Interviewer: The target is the probable chemoreceptor glutamine deamidase CheD from Alphaproteobacteria.

Target sequence: MRYNICSRTWDQGERPVHLTSISQGQYSISDDPDAVITTVLGSCVAACIRDPKRGVGGMNHFVLPESPTPLSEQDDPSRYGSYLMQRLVDGLLEAGANPHCLEAMVFGGASPGDSFYNVGAHNVAFAEGFLADRGIEIVDSICGGRSGCKVEYWPASGKLIHTPLGKYGKA

Starting minibinder sequence: SIKEKIKKFKDIINMTHEELKENFSKTEDQIYDLSESGELSKEEKIEMNILSDRFYALMYLYNQ

Predicted complex (target, then binder):
């Protein structure tokens, strides 16, 4: 179990939380006010999308923006933002979200340094383009940098805790 | 230039189209596996830079 600034408030007087940790290639959707979706990001990106009026949201975690070639039956689409962003939106609509009320937050996309191809930046740009194409406003984001981060997201309320990992990674 | 940076991956310059496809798929797998933890050591950051550049070089050559 991973948590951050809420550890003092979780142990005594807070409502219980239902933690779901997602890894790369995964997404999760919930309207449970006690649900928390968590992930750890490097160059990968997490998009958090919700309908604030209906109190339903979700988070994904993708590694690469999109396939450079058409996918075959042998290829795993779940590593790509093109698949996971679409799955997250479709899943929200299936759960009753209004497509015109969706808002998003985007996190991750750290750059490991001196490369001529910045996977992190390409992941962020892909997420931003996907959301803009669908009229989904990005209401907050923390992307880039050289250090990973942890995200804890309450999909029903939109509460989010972002924790940089550079301090912990160096220890 | 990108063409100059690609030249440092001498093993891929003469690959066939099918070899290029197979190798960028393998490089994608390596990026996926390395990124699983989210936080990278200094050595893993260097490896990620090399893998990212190699992936792009393979993709660039494949699309020529």
């Amino acid at each position: 179990m991973r948590y951050n600034i809420c550890s003092r408030t979780w142990d005594q007087g807070e409502r219980p939380v239902h933690l779901t940790s997602i890894s790369q290639g995964q997404y999760s959707i919930s309207d449970d006010p006690d649900a928390v979706i968590t992930t750890v990001l490097g160059s990968c990106v997490a998009a958090c999308i919700r309908d604030p009026k209906r109190g339903v949201g979700g988070m994904n975690h993708f590694v690469l923006p999109e396939s450079p070639t058409p996918l075959s039956e042998q290829d795993d689409p779940s590593r790509y933002g093109s698949y996971l962003m679409q799955r997250l939106v479709d899943g929200l609509l299936e759960a009753g979200a209004n497509p015109h009320c969706l808002e998003a937050m985007v996190f991750g996309g750290a750059s490991p340094g001196d490369s001529f191809y910045n996977v992190g930046a390409h992941n962020v740009a892909f997420a931003e383009g996907f959301l803009a194409d669908r009229g989904i406003e990005i209401v907050d984001s923390i992307c880039g940098g050289r250090s990973g981060c942890k995200v804890e997201y309450w999909p029903a309320s939109g509460k989010l805790i972002h924790t940089p990992l550079g301090k912990y990674g160096k220890a | 230039s990108i063409k100059e940076k690609i030249k440092k991956f001498k093993d891929i310059i003469n690959m066939t189209h099918e070899e290029l496809k197979e190798n960028f798929s393998k490089t994608e797998d390596q990026i996926y596996d390395l990124s699983e933890s989210g936080e990278l050591s200094k050595e893993e950051k260097i490896e990620m830079n090399i893998l990212s550049d190699r992936f792009y070089a393979l993709m660039y050559l494949y699309n020529q």

Designer: All structures and outcomes here are computed rather than measured, with each effect judged by comparing predicted interfaces.

Interviewer: What does Phe24Leu do in the binder's second helix?

Designer: It is expected to give a much stronger binder, and this mutant becomes the working design. The starting sequence cannot be placed reliably on the target, whereas the mutant docks with Leu24 against the target's Pro68. Leucine may fit beside the proline ring where the bulkier phenylalanine does not.

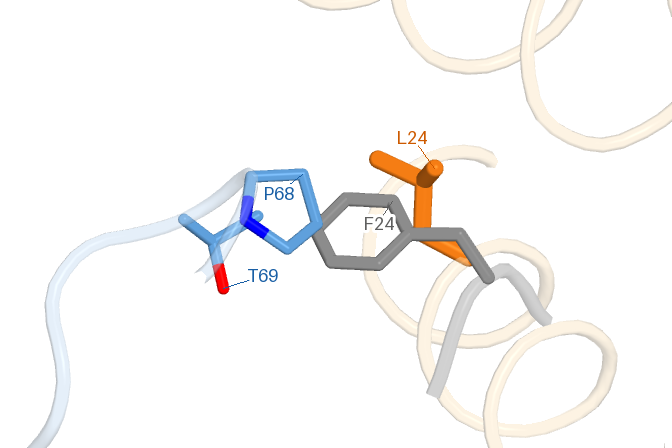
Phe24Leu near target Pro68 and Thr69, with the old side chain gray, the new one orange and target residues blue. The close-ups each come from a single predicted structure, whose polar contacts are dashed; the discussion ignores those that don't recur across predictions.

Interviewer: And Glu28Ile, one turn along that helix?

Designer: Predicted binding is about the same, so Glu28 stays. The glutamate lies against the target's Leu64, Pro68 and Tyr80 and hydrogen-bonds to Tyr80. Isoleucine keeps only Leu64 and Pro68. Elsewhere, binder Phe9 meets target Phe116, while binder Asn49 loses a hydrogen bond to the target's Gly113 backbone. The gains and losses may cancel.

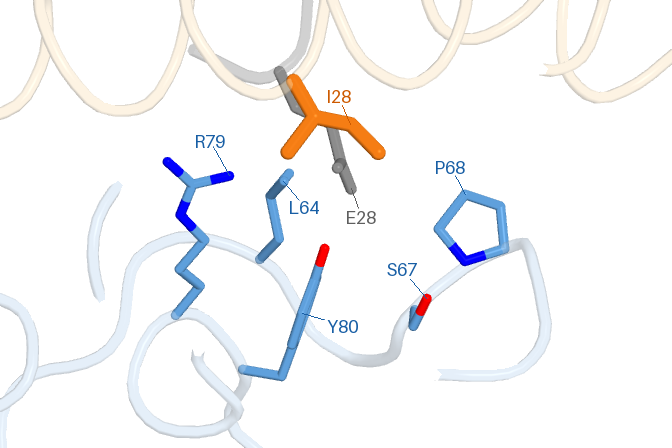
Glu28Ile with target Leu64, Pro68 and Tyr80.

Interviewer: How does Tyr56Gln fare in the third helix?

Designer: This mutant is expected to be a much weaker binder. Tyr56 rests against the target's Phe116 and Tyr117, and with glutamine there is no dependable docking. Those aromatic loop residues probably need a broad ring to lean on, which a flexible amide cannot supply.

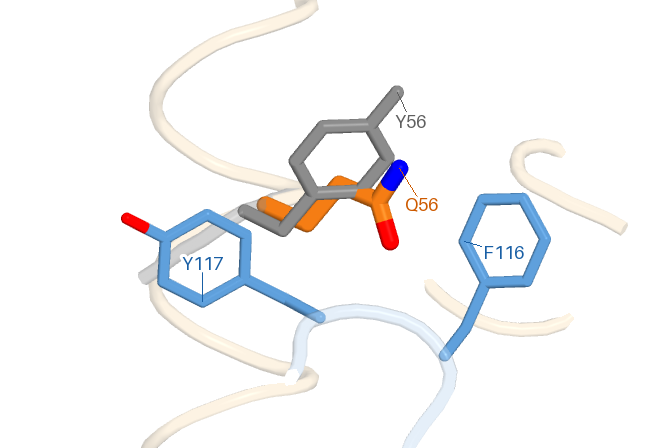
Tyr56Gln beside target Phe116 and Tyr117.

Interviewer: What about Glu28Asp?

Designer: A much weaker binder is expected. The pose becomes uncertain, so nothing can be said to replace glutamate's contacts with target Leu64, Pro68 and Tyr80. Aspartate keeps the charge but is one carbon shorter, which may matter in this version of the binder.

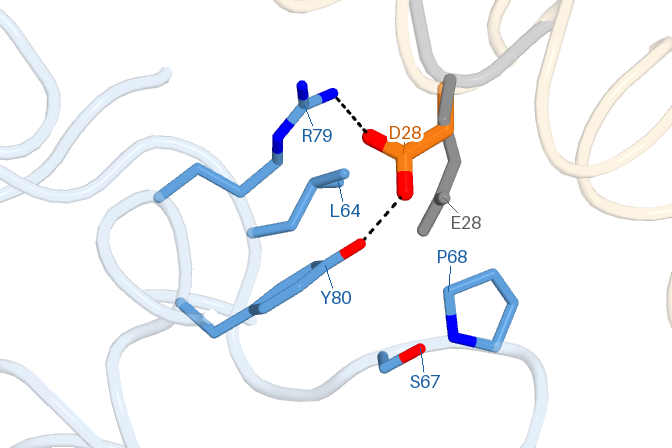
Glu28Asp among target Leu64, Pro68, Arg79 and Tyr80.

Interviewer: What happens with Leu24Gly?

Designer: It too is expected to bind far more weakly. Glycine removes the side chain that meets target Pro68, and the binder loses its reliable placement. It can also loosen a helix. Together with the phenylalanine result, this suggests that the position suits a medium-sized hydrophobic residue.

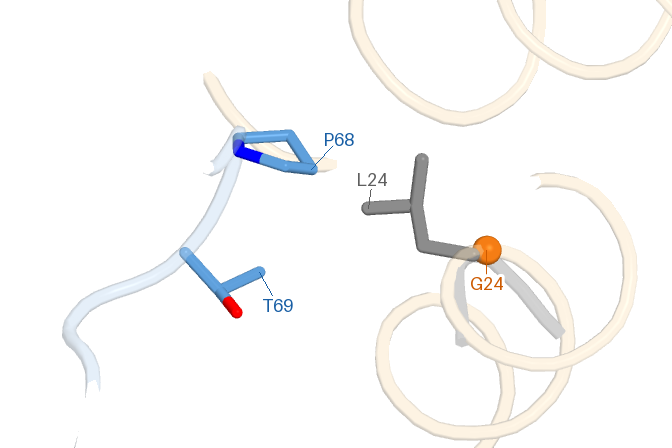
Leu24Gly laid onto the earlier design's pose, near target Pro68 and Thr69.

Interviewer: And Glu28Met?

Designer: The prediction is a much weaker binder, with no trustworthy pose. Methionine cannot reproduce glutamate's hydrogen bond to target Tyr80, but the tolerated isoleucine cannot either, so that loss alone does not explain the result.

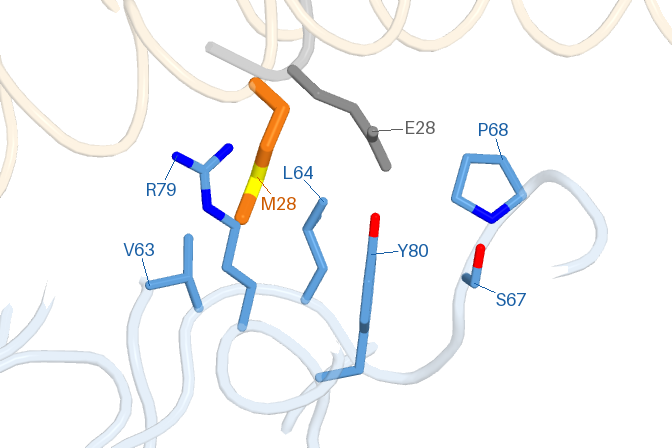
Glu28Met with target Leu64, Pro68, Arg79 and Tyr80.

Interviewer: What does Phe55Ile do in the third helix?

Designer: It is expected to make a much weaker binder. Phe55 spans the target's Pro68 and Tyr117, while isoleucine gives up both and touches Leu64. Binder Asn49 gains contact with target Pro112, apparently without compensating. A short, branched side chain seems unable to bridge the two target loops as a ring does.

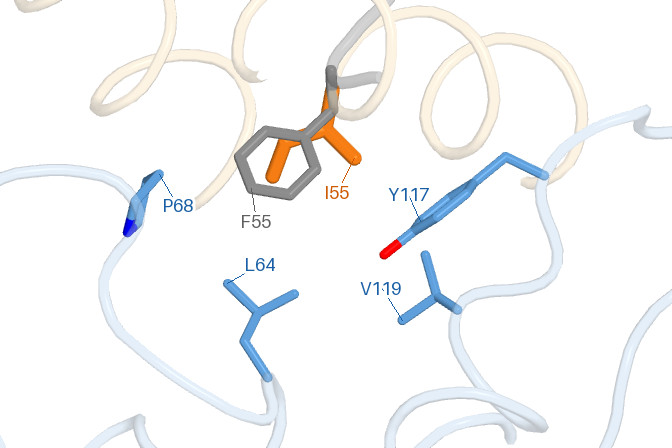
Phe55Ile among target Leu64, Pro68 and Tyr117.

Interviewer: How about Phe55Tyr?

Designer: This one is expected to be a stronger binder, and it joins Leu24 in the working design. Tyrosine retains target Pro68 and Tyr117 and adds Leu64, although binder Asn49 loses its hydrogen bond to the target's Gly113 backbone. The new hydroxyl has no predicted hydrogen bond to the target, so wider packing is the likelier benefit.

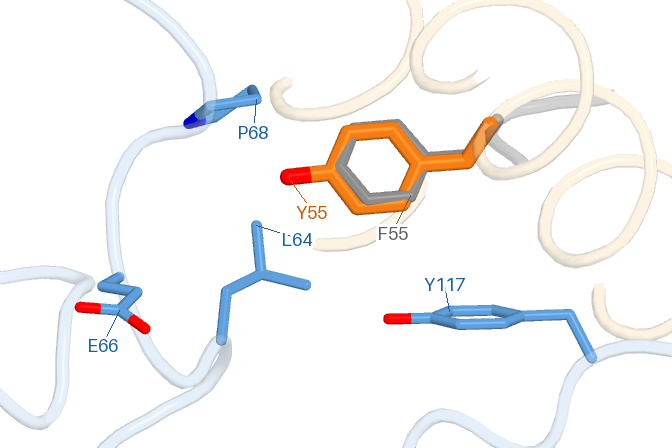
Phe55Tyr among target Leu64, Glu66, Pro68 and Tyr117.

Interviewer: With Tyr55 in place, what does Glu28Met do?

Designer: Again, a much weaker binder is expected. Here glutamate touches target Leu64 and Tyr80, and methionine keeps both while adding Pro68. However, the hydrogen bond to Tyr80 disappears, as does one from binder Glu39 to the target's Gly166 backbone. These losses may contribute together, though the contrast with isoleucine remains unexplained.

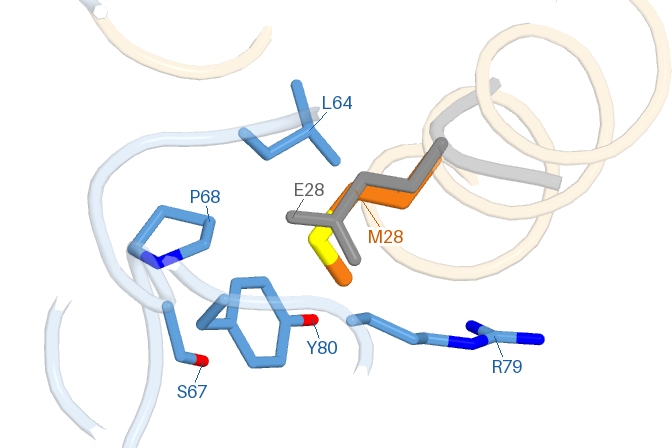
Glu28Met beside target Leu64, Pro68 and Tyr80.

Interviewer: And Tyr32Phe, in the second helix?

Designer: No real change in binding is predicted, and Tyr32 stays. Either ring sits against the target's Gln24, Val63 and Arg79, and the hydrogen bond to Gln24 survives because it uses the binder's backbone. A similar bond from binder Glu36 is lost. The ring appears to matter more than its hydroxyl.

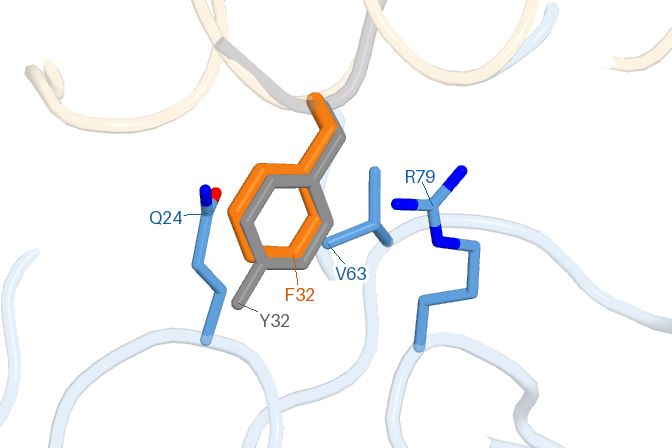
Tyr32Phe with target Gln24, Val63 and Arg79.

Interviewer: What comes of Lys45Ser, early in the third helix?

Designer: A stronger binder is expected, so Ser45 enters the working design. Like lysine, it touches target Pro112, but it also hydrogen-bonds to the target's Gly169 backbone. Binder Lys42 now meets Gly169 too, and binder Ser35 gains a hydrogen bond to target Ser43. The smaller side chain may let this region settle more closely.

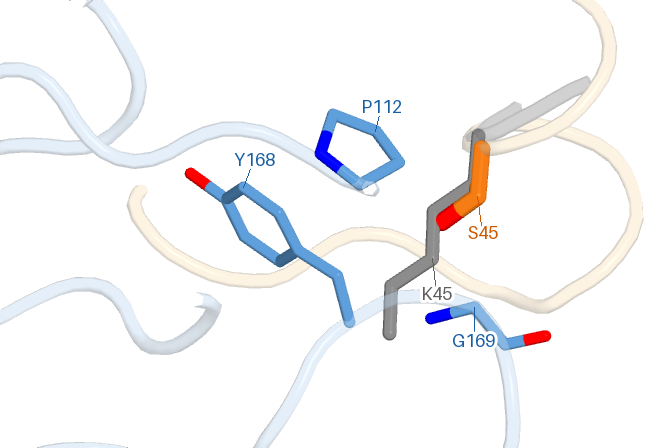
Lys45Ser near target Pro112, Tyr168 and Gly169.

Interviewer: What about Asp53Glu, further along that helix?

Designer: Expected binding is essentially unchanged, so Asp53 remains. Both acids contact target Ser115 and Phe116. Aspartate hydrogen-bonds to the backbone of both Phe116 and Tyr117, while glutamate keeps only the Phe116 bond, and binder Asn49 loses contact with target Asp114. A carboxylate of either length seems able to hold this loop.

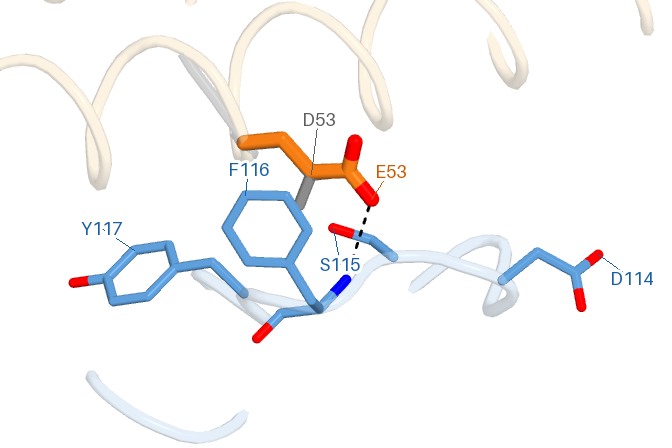
Asp53Glu along target Asp114, Ser115, Phe116 and Tyr117.

Interviewer: And Met48Val, in the same helix?

Designer: That mutant is expected to be a weaker binder. Both side chains touch target Pro112, and the contact changes lie elsewhere. Binder Glu28 trades packing against target Pro68 for a salt bridge with Arg79, while target Gln24 gains a hydrogen bond from binder Tyr32 and loses one with Glu36. These swaps give no clear cause, though valine's shorter reach and poorer fit to helices could contribute.

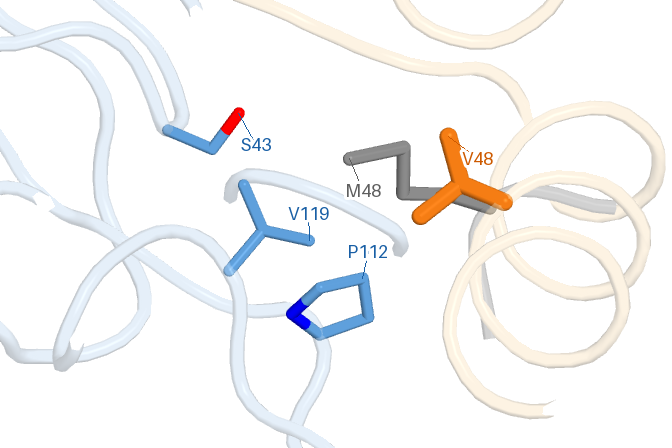
Met48Val among target Ser43, Pro112 and Val119.

Interviewer: How does Glu28Asp fare now that Tyr55 and Ser45 are present?

Designer: This time it is predicted to bind about as well as the working design, which keeps Glu28. Aspartate leaves target Leu64 and Pro68 but still hydrogen-bonds to Tyr80, and it engages Arg79 through a salt bridge and its own backbone. Binder Leu24 also reaches target Thr69, and binder Asn49 bonds to the target's Asp114 backbone. The cost of an edit evidently can depend on the surrounding sequence.

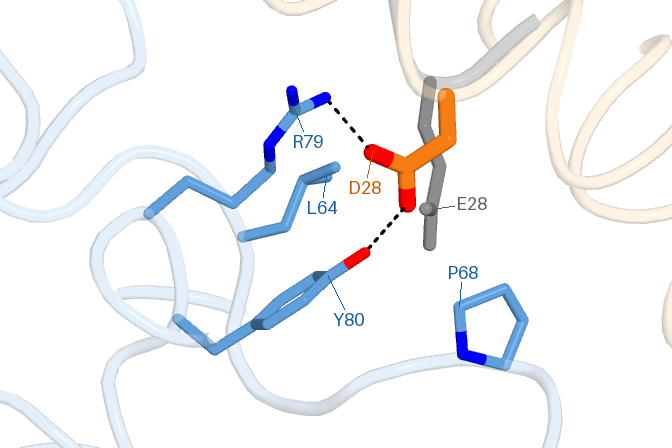
Glu28Asp with target Leu64, Pro68, Arg79 and Tyr80.

Interviewer: What does Ser45Gly do?

Designer: It leaves predicted binding about level, and Ser45 stays. Glycine only grazes target Pro112 and Gly169, without serine's hydrogen bond, and binder Lys42 loses Gly169. Meanwhile, binder Glu28 forms a salt bridge with target Arg79, binder Gly38 makes a backbone hydrogen bond with target Gly148, and binder Glu39 meets target Gly166. Small size may count for more than the hydroxyl.

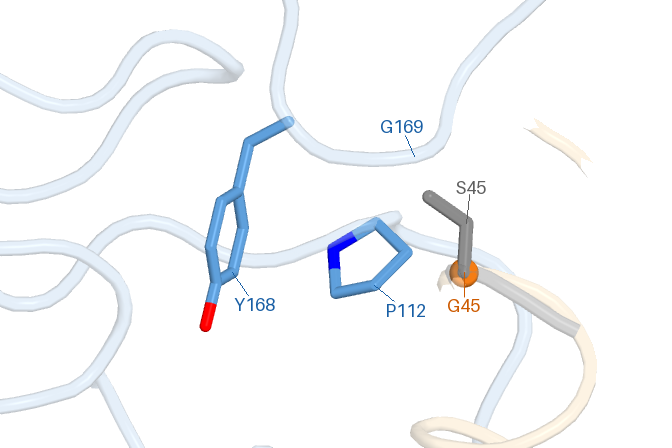
Ser45Gly near target Pro112, Tyr168 and Gly169.

Interviewer: And Ser45Phe?

Designer: It is expected to be a much weaker binder. The ring touches target Pro112 and Tyr168, but serine's bond to Gly169 is gone. Binder Glu28, Ser35 and Lys42 also lose their respective links to target Pro68, Ser43 and Gly169, although binder Tyr32 gains a bond to the target's Gln24 backbone. Bulk here probably displaces other parts of the interface.

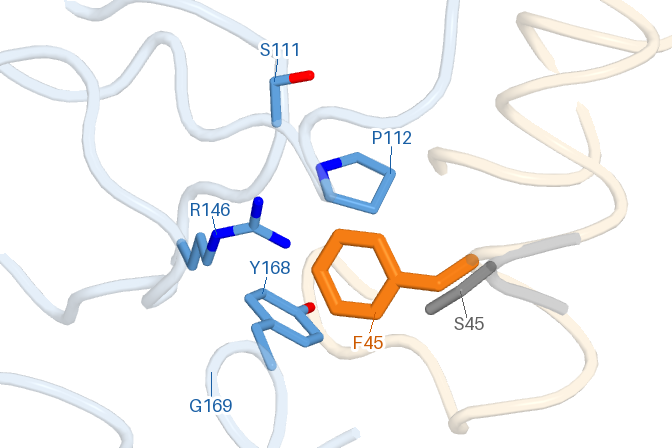
Ser45Phe among target Pro112, Tyr168 and Gly169.

Interviewer: What about Glu39Leu, in the loop between the second and third helices?

Designer: The expectation is a weaker binder. Either residue lies against target Leu165, so the more hydrophobic side chain finds no new partner. Binder Ser35 and Ser45 lose their hydrogen bonds to target Ser43 and Gly169, respectively, suggesting that this loop helps position the helices on either side.

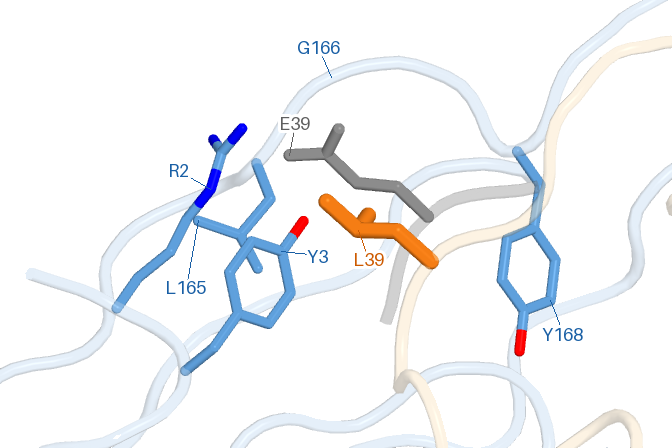
Glu39Leu near target Leu165, Gly166 and Tyr168.

Interviewer: How does Glu28Leu compare with the working design?

Designer: Far weaker binding is predicted. Leucine keeps target Leu64 and Pro68 but loses both the packing and the hydrogen bond with Tyr80. Binder Ser35, Lys42 and Tyr55 also lose their respective links to target Ser43, Gly169 and Leu64. Isoleucine has the same local partners at no cost in an earlier design, so these wider losses may be the difference.

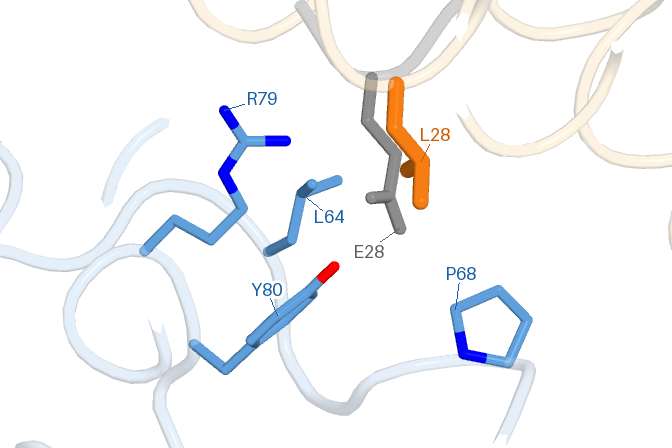
Glu28Leu beside target Leu64, Pro68 and Tyr80.

Interviewer: And Ser45His?

Designer: This mutant is expected to be a much weaker binder. Histidine touches target Pro112 and Tyr168 without serine's bond to Gly169. Binder Glu28, Ser35 and Met48 lose their respective links to target Pro68, Ser43 and Pro112. Since this polar ring fares like phenylalanine, size is the likely problem.

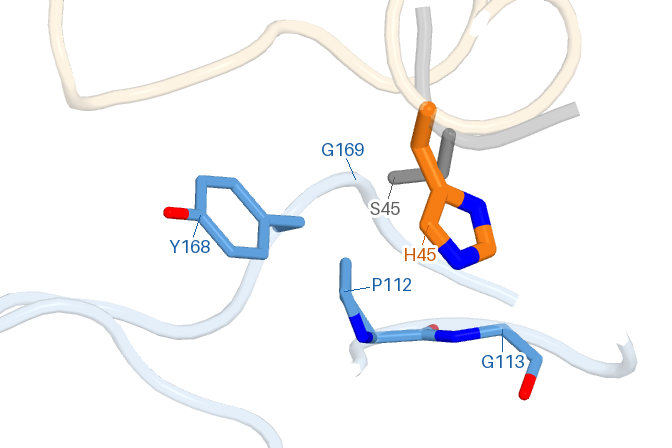
Ser45His with target Pro112, Gly113, Tyr168 and Gly169.

Interviewer: Which design comes out best overall?

Designer: The one carrying Phe24Leu+Lys45Ser+Phe55Tyr. It has a confidently predicted interface and is expected to be a much stronger binder than the start.

Its sequence is: SIKEKIKKFKDIINMTHEELKENLSKTEDQIYDLSESGELSKEESIEMNILSDRYYALMYLYNQ

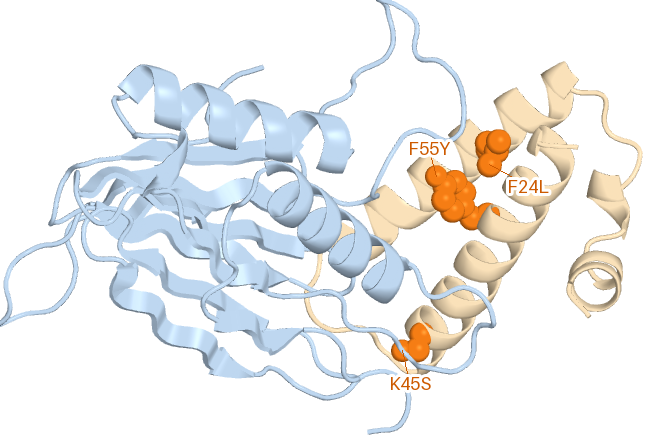
The whole final complex, with the target pale blue, the binder pale orange and side chains that differ from the start as orange spheres.

Interviewer: What does this target want from a binder?

Designer: The predictions favor hydrophobic and aromatic packing from the binder's second and third helices onto the target's loops. That means leucine at 24 against target Pro68, tyrosine at 55 against Leu64 and Pro68, and tyrosine at 56 against Phe116 and Tyr117. At binder position 32, either tyrosine or phenylalanine serves, and at 53 either acid can hydrogen-bond to the target's Phe116 backbone.

They also favor a small residue, serine or glycine, at binder position 45 beside target Pro112 and Gly169. Glutamate is the most dependable choice at 28, where it both packs and hydrogen-bonds with target Tyr80. Isoleucine matches it in the one setting tried, and aspartate does so only in the later design.

The predictions argue against bulky residues at 45, methionine or leucine at 28, glycine or phenylalanine at 24, and giving up the rings at 55 and 56. They also prefer methionine to valine at 48, and glutamate to leucine at 39.